# Fitting a minibinder to tryptophans among positive charges

How does a small protein cover bulky aromatic rings while accommodating the charged groups beside them? This site on a post-transcriptional regulator from Vagococcus lutrae poses that problem, with two tryptophans set among arginines and lysines.

Target sequence: MKTMEVWERWQLRRGMKQKTKEFHRLGYLNMTEAELWEYMQEKVWHHDWSTKEKRQSVMTITPNDFFDYQRVKAQVKDVLSFDWEDIDDLL

Starting binder: SLEELRAIVAVIDAVENSPEMQEAFDALESGEISPDEVKDRFLEEFKKRAGKLSNPDKYIELLEGAKNAEELVARLFAIDDEADALENN

Here is the predicted structure of the unmutated complex.
Amino acid sequence: MKTMEVWERWQLRRGMKQKTKEFHRLGYLNMTEAELWEYMQEKVWHHDWSTKEKRQSVMTITPNDFFDYQRVKAQVKDVLSFDWEDIDDLL
Amino acid sequence: SLEELRAIVAVIDAVENSPEMQEAFDALESGEISPDEVKDRFLEEFKKRAGKLSNPDKYIELLEGAKNAEELVARLFAIDDEADALENN
């Protein structure tokens, strides 16, 4: 169920935009905000975290951790022979 | 204009980070207030700071026109997106 409260979406999206710009400044120009949302929701955030805890975690992720997730995700998709599509919901 | 958008984004940042809004967000998360009450508090804090803008009534009317929290946040996103678009050009 993707019913994130509207003010939580606002607070997290601002952090997401800042982190995306940071990755672009570091040379990762193909990374998208949508991929970051997917990564945070699937790998990093716990459902019982506050908005502040979720936002803080966005500030601390590194390119290595993010791209390790992407690499593993791609390897799993290849093994399972299924059509993987980015299904993250937009806020 | 880019200068105008930067100023409005700076005011929005100041409102979001204000002690008053941080209390509102905490109260929202605890269930003490509704998203629309947070909207009302955001508008109150925005108006206190809008005098710094070259065209404050324009933005006050824009944000006050939102009928609920969802619409207000959509307008805030639109402002952020417009500022980002100009900055990247």
């Amino acid at each position: 169920m993707k019913t994130m409260e509207v003010w939580e979406r606002w607070q997290l999206r601002r952090g997401m935009k800042q982190k995306t710009k940071e990755f672009h400044r570091l040379g990762y120009l193909n990374m998208t905000e949508a991929e970051l949302w997917e990564y945070m929701q699937e790998k990093v955030w716990h459902h019982d975290w506050s908005t502040k805890e979720k936002r803080q975690s966005v500030m601390t992720i590194t390119p290595n951790d993010f791209f390790d997730y992407q690499r593993v995700k791609a390897q799993v998709k290849d093994v399972l022979s299924f059509d993987w599509e980015d299904i993250d919901d937009l806020l | 204009s880019l200068e105008e958008l930067r100023a409005i984004v700076a005011v929005i940042d100041a409102v979001e980070n204000s002690p008053e809004m941080q209390e509102a967000f905490d109260a929202l998360e605890s269930g003490e207030i509704s998203p629309d009450e947070v909207k009302d508090r955001f508008l109150e804090e925005f108006k206190k700071r809008a005098g710094k803008l070259s065209n404050p009534d324009k933005y006050i009317e824009l944000l006050e026109g939102a009928k609920n929290a969802e619409e207000l946040v959509a307008r805030l996103f639109a402002i952020d997106d417009e500022a980002d678009a100009l900055e990247n050009n």

All structures and outcomes here are computed, and none has been checked by experiment. Mutations are always in the binder, and the partners they touch are in the target.

## Design 1: D13I, K39F

On helix 1, D13 forms a salt bridge with target R14, while K39 on helix 3 grazes W7. What happens when both become hydrophobic?

Prediction: The design scores above the start and becomes the running best. I13 rests against R14, and F39 still only grazes W7. Salt bridges rearrange elsewhere, so the contacts offer no clear explanation.

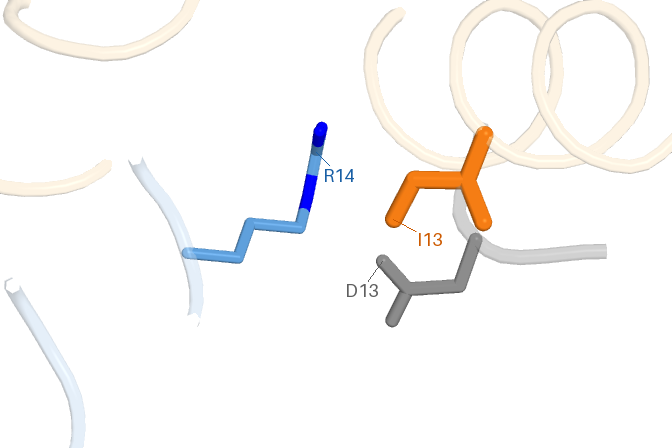
D13I beside target R14, with the old side chain gray, the new one orange and the target's residues blue. The close-ups each come from a single predicted structure, whose polar contacts are dashed; the discussion ignores those that don't recur across predictions.

## Design 2: I12V, F77L

I12 touches target W10, and F77 on helix 5 lies against R9, W10 and R13. Will smaller side chains serve?

Prediction: The pair is expected to reduce affinity. Both still reach W10, but L77 loses R9, possibly reflecting thinner coverage of the target helix.

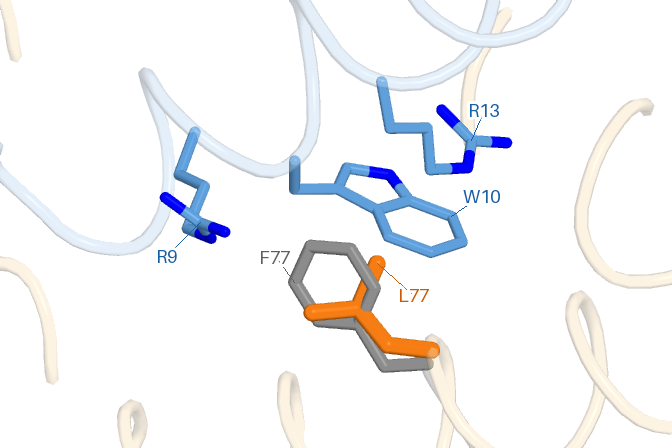
F77L with target R9, W10 and R13.

## Design 3: F25N, F42L, A69W

F25, F42 and A69 converge on target W7 from three helices, and F25 also meets Q11. Can their bulk be redistributed?

Prediction: This design comes out far behind. N25 hydrogen-bonds to W7, L42 loses steady contact, and W69 engages T3 and V6 instead. The pocket around W7 probably loosens.

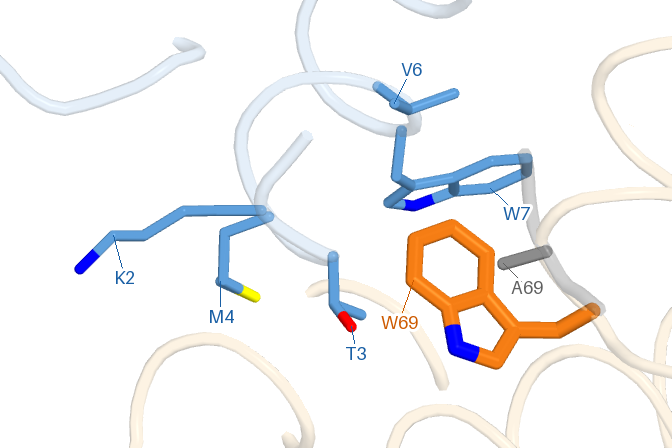
A69W with target K2, T3, M4, V6 and W7.

## Design 4: E29Q, P35L

E29 on helix 2 touches target S50 and hydrogen-bonds to the T51 backbone, while the backbone of P35 bonds to W7. What do glutamine and leucine do here?

Prediction: The design is predicted to bind worse. L35 keeps its bond and reaches E5, but Q29 loses T51, which may account for the cost.

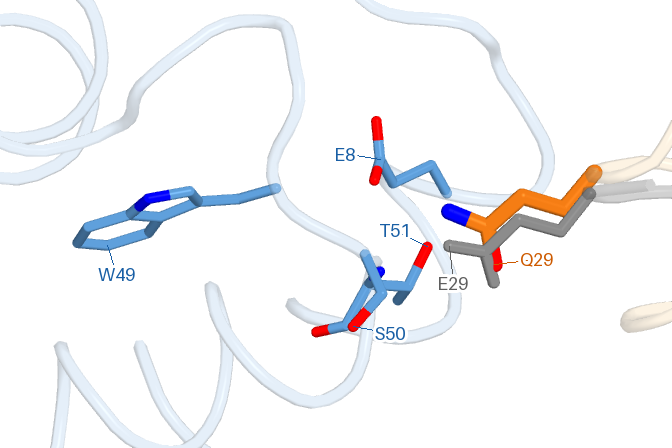
E29Q with target E8, W49, S50 and T51.

## Design 5: P35W, V38A

On helix 3, P35 hydrogen-bonds to target W7 and V38 presses against it. What if one grows and the other shrinks?

Prediction: The result scores far below the running best. W35 touches T3 and W7 without the backbone bond, and A38 falls out of contact. The added ring seems a poor substitute for the original fit.

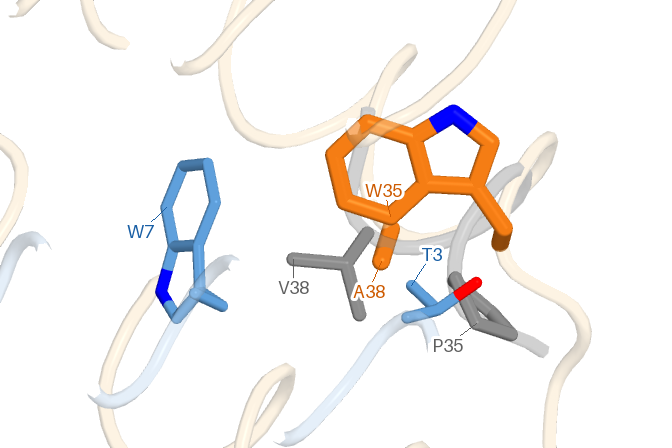
P35W and V38A near target T3 and W7, with the old binder laid onto the new pose.

## Design 6: F25L, V73Y

F25 contacts target W7 and Q11, and V73 on helix 5 contacts V6 and W7. Can the aromatic ring move from one position to the other?

Prediction: A large loss of affinity is expected. Y73 adds W10, but binder L25, V38 and F42 all lose W7, suggesting a distorted pocket.

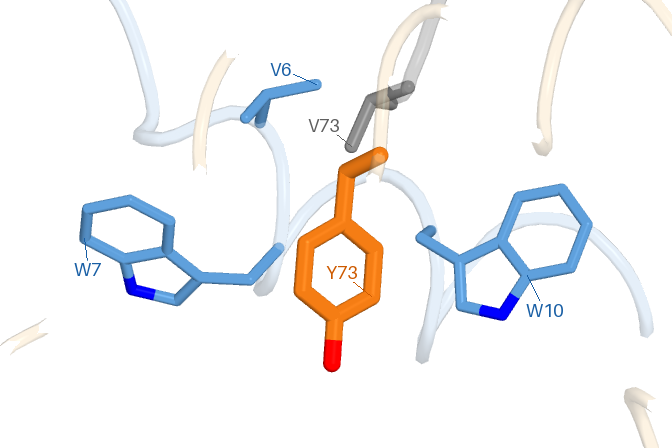
V73Y with target V6, W7 and W10.

## Design 7: V9Y, E16Q, D81W

V9 has no steady partner, whereas E16 and D81 form salt bridges with target R14 and K17. How do two rings and an amide compare?

Prediction: They come out far behind. Q16 hydrogen-bonds to W10, Y9 only brushes R14, and W81 finds no lasting contact. Charge pairing is apparently surrendered for little packing.

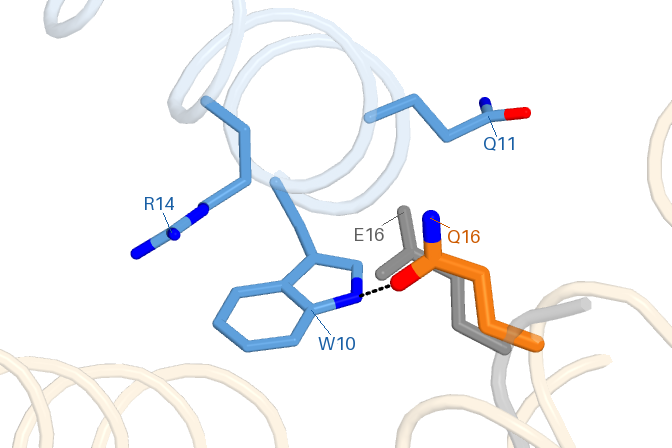
E16Q with target W10, Q11 and R14.

## Design 8: I12W, I13D, L72M

I12, I13 and L72 lie against target W10, R14 and W7, respectively. What follows when aspartate returns alongside two reshaped hydrophobic residues?

Prediction: The design scores below the running best. D13 regains its R14 salt bridge, while W12 and M72 keep their partners. These contacts leave the decline unexplained.

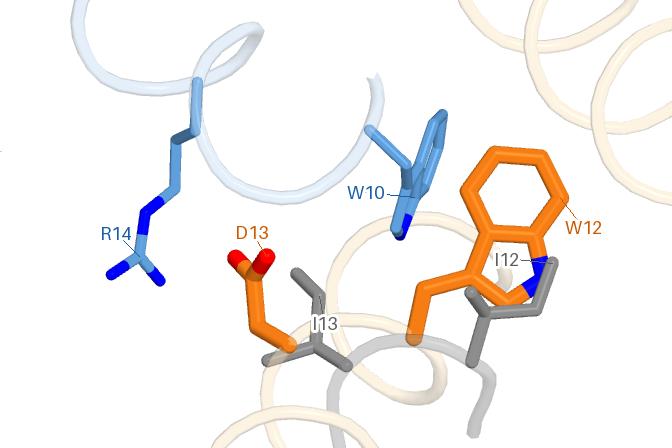
I13D and I12W with target W10 and R14.

## Design 9: I13E, V38L

I13 touches target R14, and V38 touches W7. How do an acid and a longer hydrophobic side chain fare?

Prediction: Binding is predicted to weaken. E13 forms a salt bridge with R14, and L38 stays on W7. Leucine may fit less neatly, though the two effects cannot be separated.

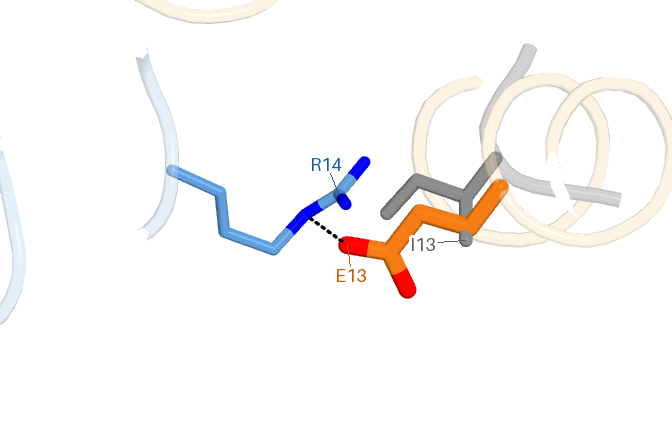
I13E beside target R14.

## Design 10: P35A, V38W

P35 holds target W7 through its backbone, and V38 through its side chain. What if the first shrinks and the second becomes tryptophan?

Prediction: The pair is predicted to be severely damaging. A35 touches T3 but loses the W7 bond, and W38 meets T3 and W7. The binder shifts position, plausibly because the ring crowds the pocket.

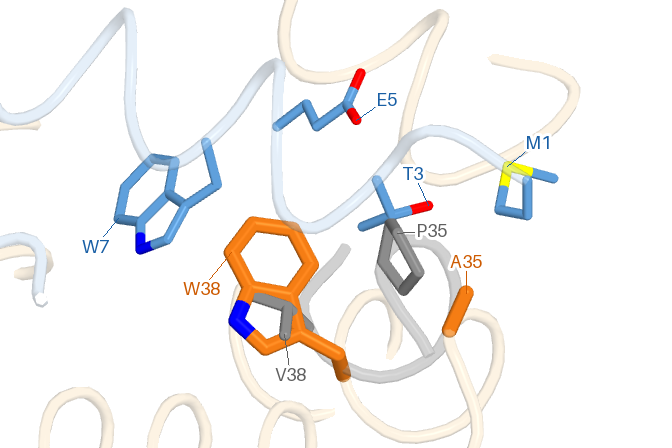
V38W and P35A with target M1, T3, E5 and W7.

## Design 11: F25D, L28V

On helix 2, F25 and L28 both cover target W7, with F25 also touching Q11. Will an acid and a shorter branch do?

Prediction: This design scores far lower. D25 hydrogen-bonds to Q11 and V28 touches M4, but both leave W7. A polar bond probably cannot replace that nonpolar cover.

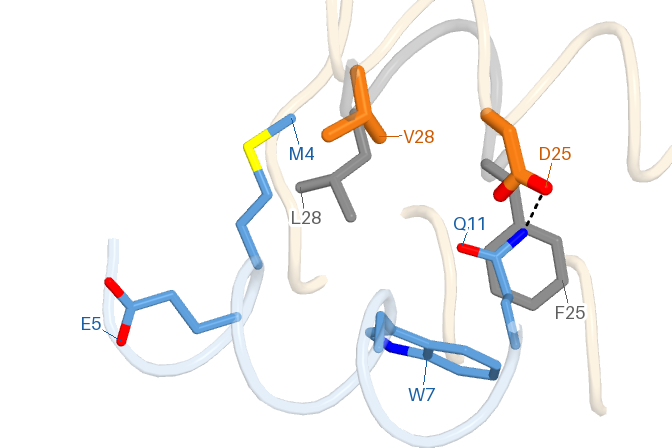
F25D and L28V with target M4, E5, W7 and Q11.

## Design 12: E29D, F77R, D81E

E29 holds target S50 and T51, F77 spans R9, W10 and R13, and D81 pairs with K17. What comes of resizing the acids and adding arginine?

Prediction: The mutations are expected to reduce affinity. D29 still meets the loop but approaches target E8, R77 sits against R13, and E81 loses K17. Repulsion between like charges likely contributes.

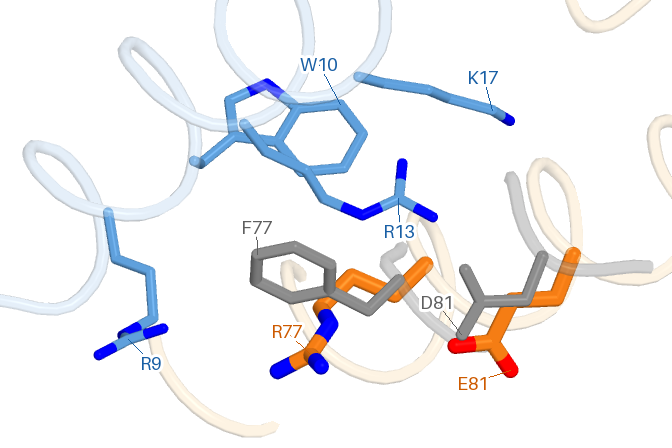
F77R and D81E with target R9, W10, R13 and K17.

## Design 13: I13F, F39W, D81L

I13 touches target R14, F39 skims W7, and D81 pairs with K17. What does more hydrophobic bulk bring?

Prediction: The design comes out behind. F13 and W39 gain no partners, and L81 loses the salt bridge, perhaps with nothing to compensate.

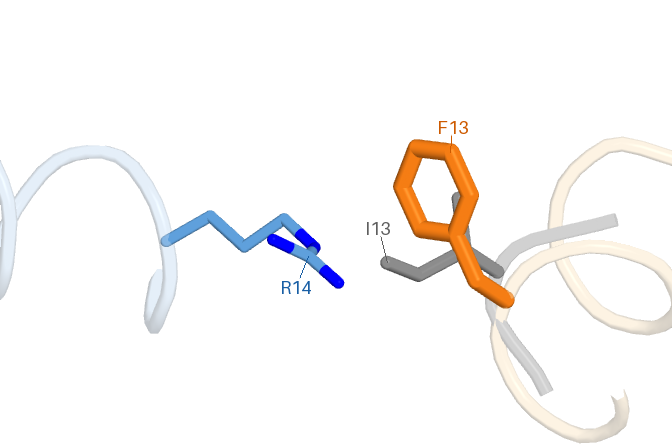
I13F beside target R14.

## Design 14: E29N, F77L

E29 meets the target loop at S50 and T51, while F77 covers R9, W10 and R13. Can both be shortened?

Prediction: The pair scores below the running best. N29 scarcely reaches T51, and L77 loses R9. Either could contribute, although the loop hydrogen bond is a recurring suspect.

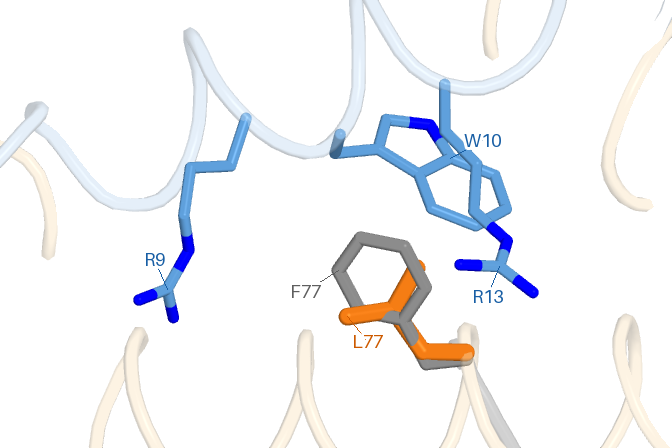
F77L beside target R9, W10 and R13.

## Design 15: E16A, E61A

E16 forms a salt bridge with target R14, and E61 on helix 4 has no steady partner. What if both become alanine?

Prediction: The mutations are predicted to be tolerated, scoring about the same, and are not kept. A16 now touches W10, as do binder F25 and F42, which may offset the lost charge pairing.

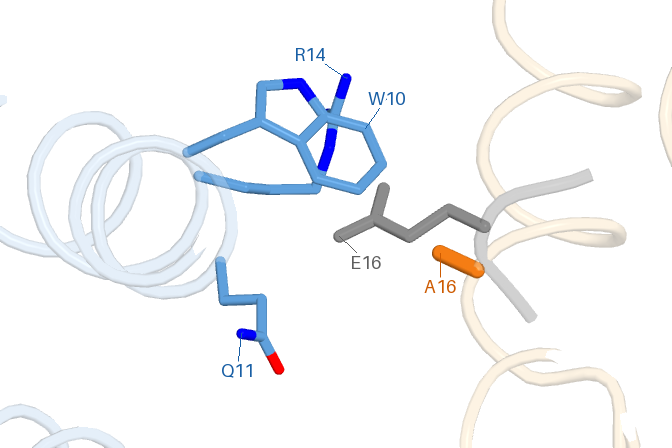
E16A with target W10, Q11 and R14.

## Design 16: I13D, E16Q, F77D

I13 touches target R14, E16 pairs with it, and F77 lies across R9, W10 and R13. How does this more polar combination fare?

Prediction: It is expected to enhance affinity and becomes the running best. D13 and D77 form salt bridges with R14 and R13, respectively, while Q16 touches W10 and hydrogen-bonds to R14. Matching both arginines plausibly helps, but no single mutation can take the credit.

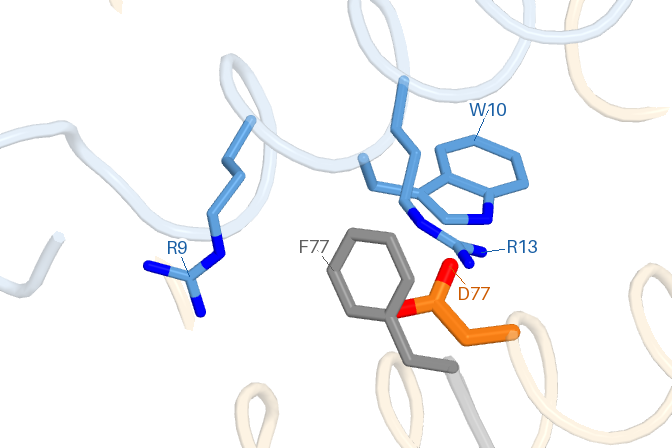
F77D with target R9, W10 and R13.

## Design 17: L72H, L76V, D80N

Along helix 5, L72 touches target W7, L76 spans W7 and W10, and D80 pairs with R14 while touching K17. Can histidine, valine and asparagine stand in?

Prediction: The design falls far behind the new running best. H72 stays on W7, V76 reaches only W10, and N80 disengages. Both packing and charge pairing appear to suffer.

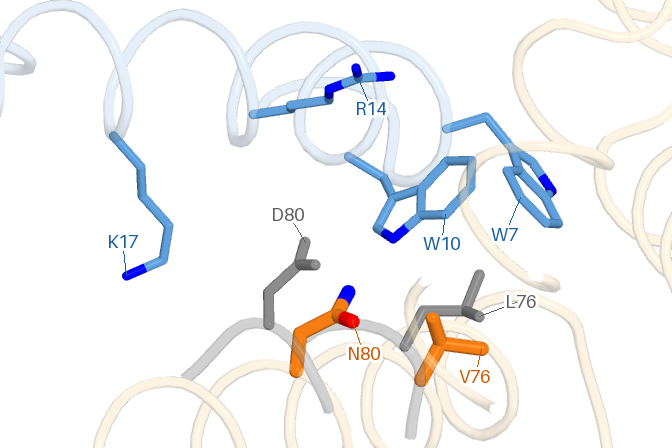
L76V and D80N with target W7, W10, R14 and K17.

## Design 18: Q16W, D80Y, D84Q

Q16 meets target W10 and R14, D80 pairs with R14, and D84 pairs with K17 and K21. What happens when rings come in and charges go?

Prediction: The design is predicted to bind worse. W16 spreads across W10, Q11, R14 and R55, Y80 touches R14, and Q84 hydrogen-bonds to K21. Broader contact seemingly fails to repay the lost salt bridges.

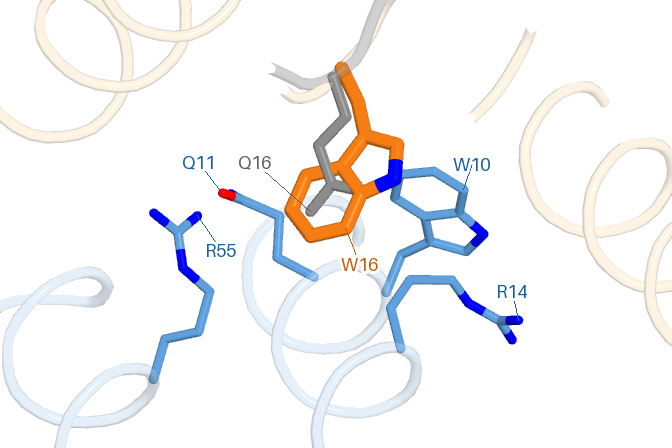
Q16W with target W10, Q11, R14 and R55.

## Design 19: F25S, E70H, D84E

F25 covers target W7 and Q11, E70 touches V6, and D84 bridges K17 and K21. How do serine, histidine and a longer acid compare?

Prediction: They score far below the running best. S25 loses W7, H70 keeps V6, and E84 touches both lysines but pairs only with K17. The missing phenyl ring is the likeliest cause, though it is never removed alone.

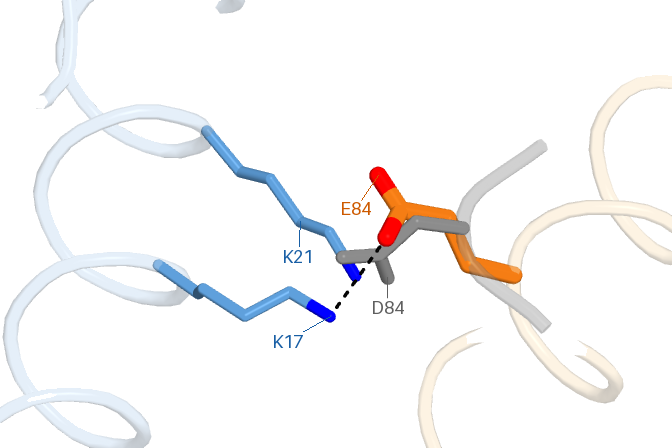
D84E with target K17 and K21.

## What this target wants from a binder

Design 16 is the overall best. It carries E16Q, K39F and F77D, with D13 restored, and scores far above the start with a confidently modelled interface.

Final binder: SLEELRAIVAVIDAVQNSPEMQEAFDALESGEISPDEVFDRFLEEFKKRAGKLSNPDKYIELLEGAKNAEELVARLDAIDDEADALENN

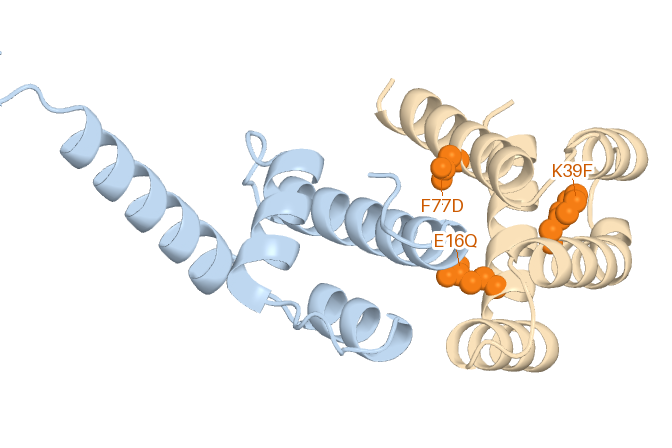
The final complex, with the target pale blue, the binder pale orange, and E16Q, K39F and F77D as orange spheres.

The predictions favor a closely fitted hydrophobic pocket for target W7, built from binder F25, L28, V38, F42, A69, L72, V73 and L76, with a backbone hydrogen bond from P35. Binder I12 and Q16 help cover target W10, and E29 suits the loop at target S50 and T51.

Around this core, they favor acids facing the target's positive charges: D13 and D80 toward R14, D77 and D81 toward R13, and D81, D84 and E87 toward the K17 and K21 patch.

Because the mutations come in groups, the cautions are inferences. The predictions disfavor replacing binder F25, forcing large rings into the pocket, placing a positive charge at position 77, and removing the acids at positions 80, 81 and 84.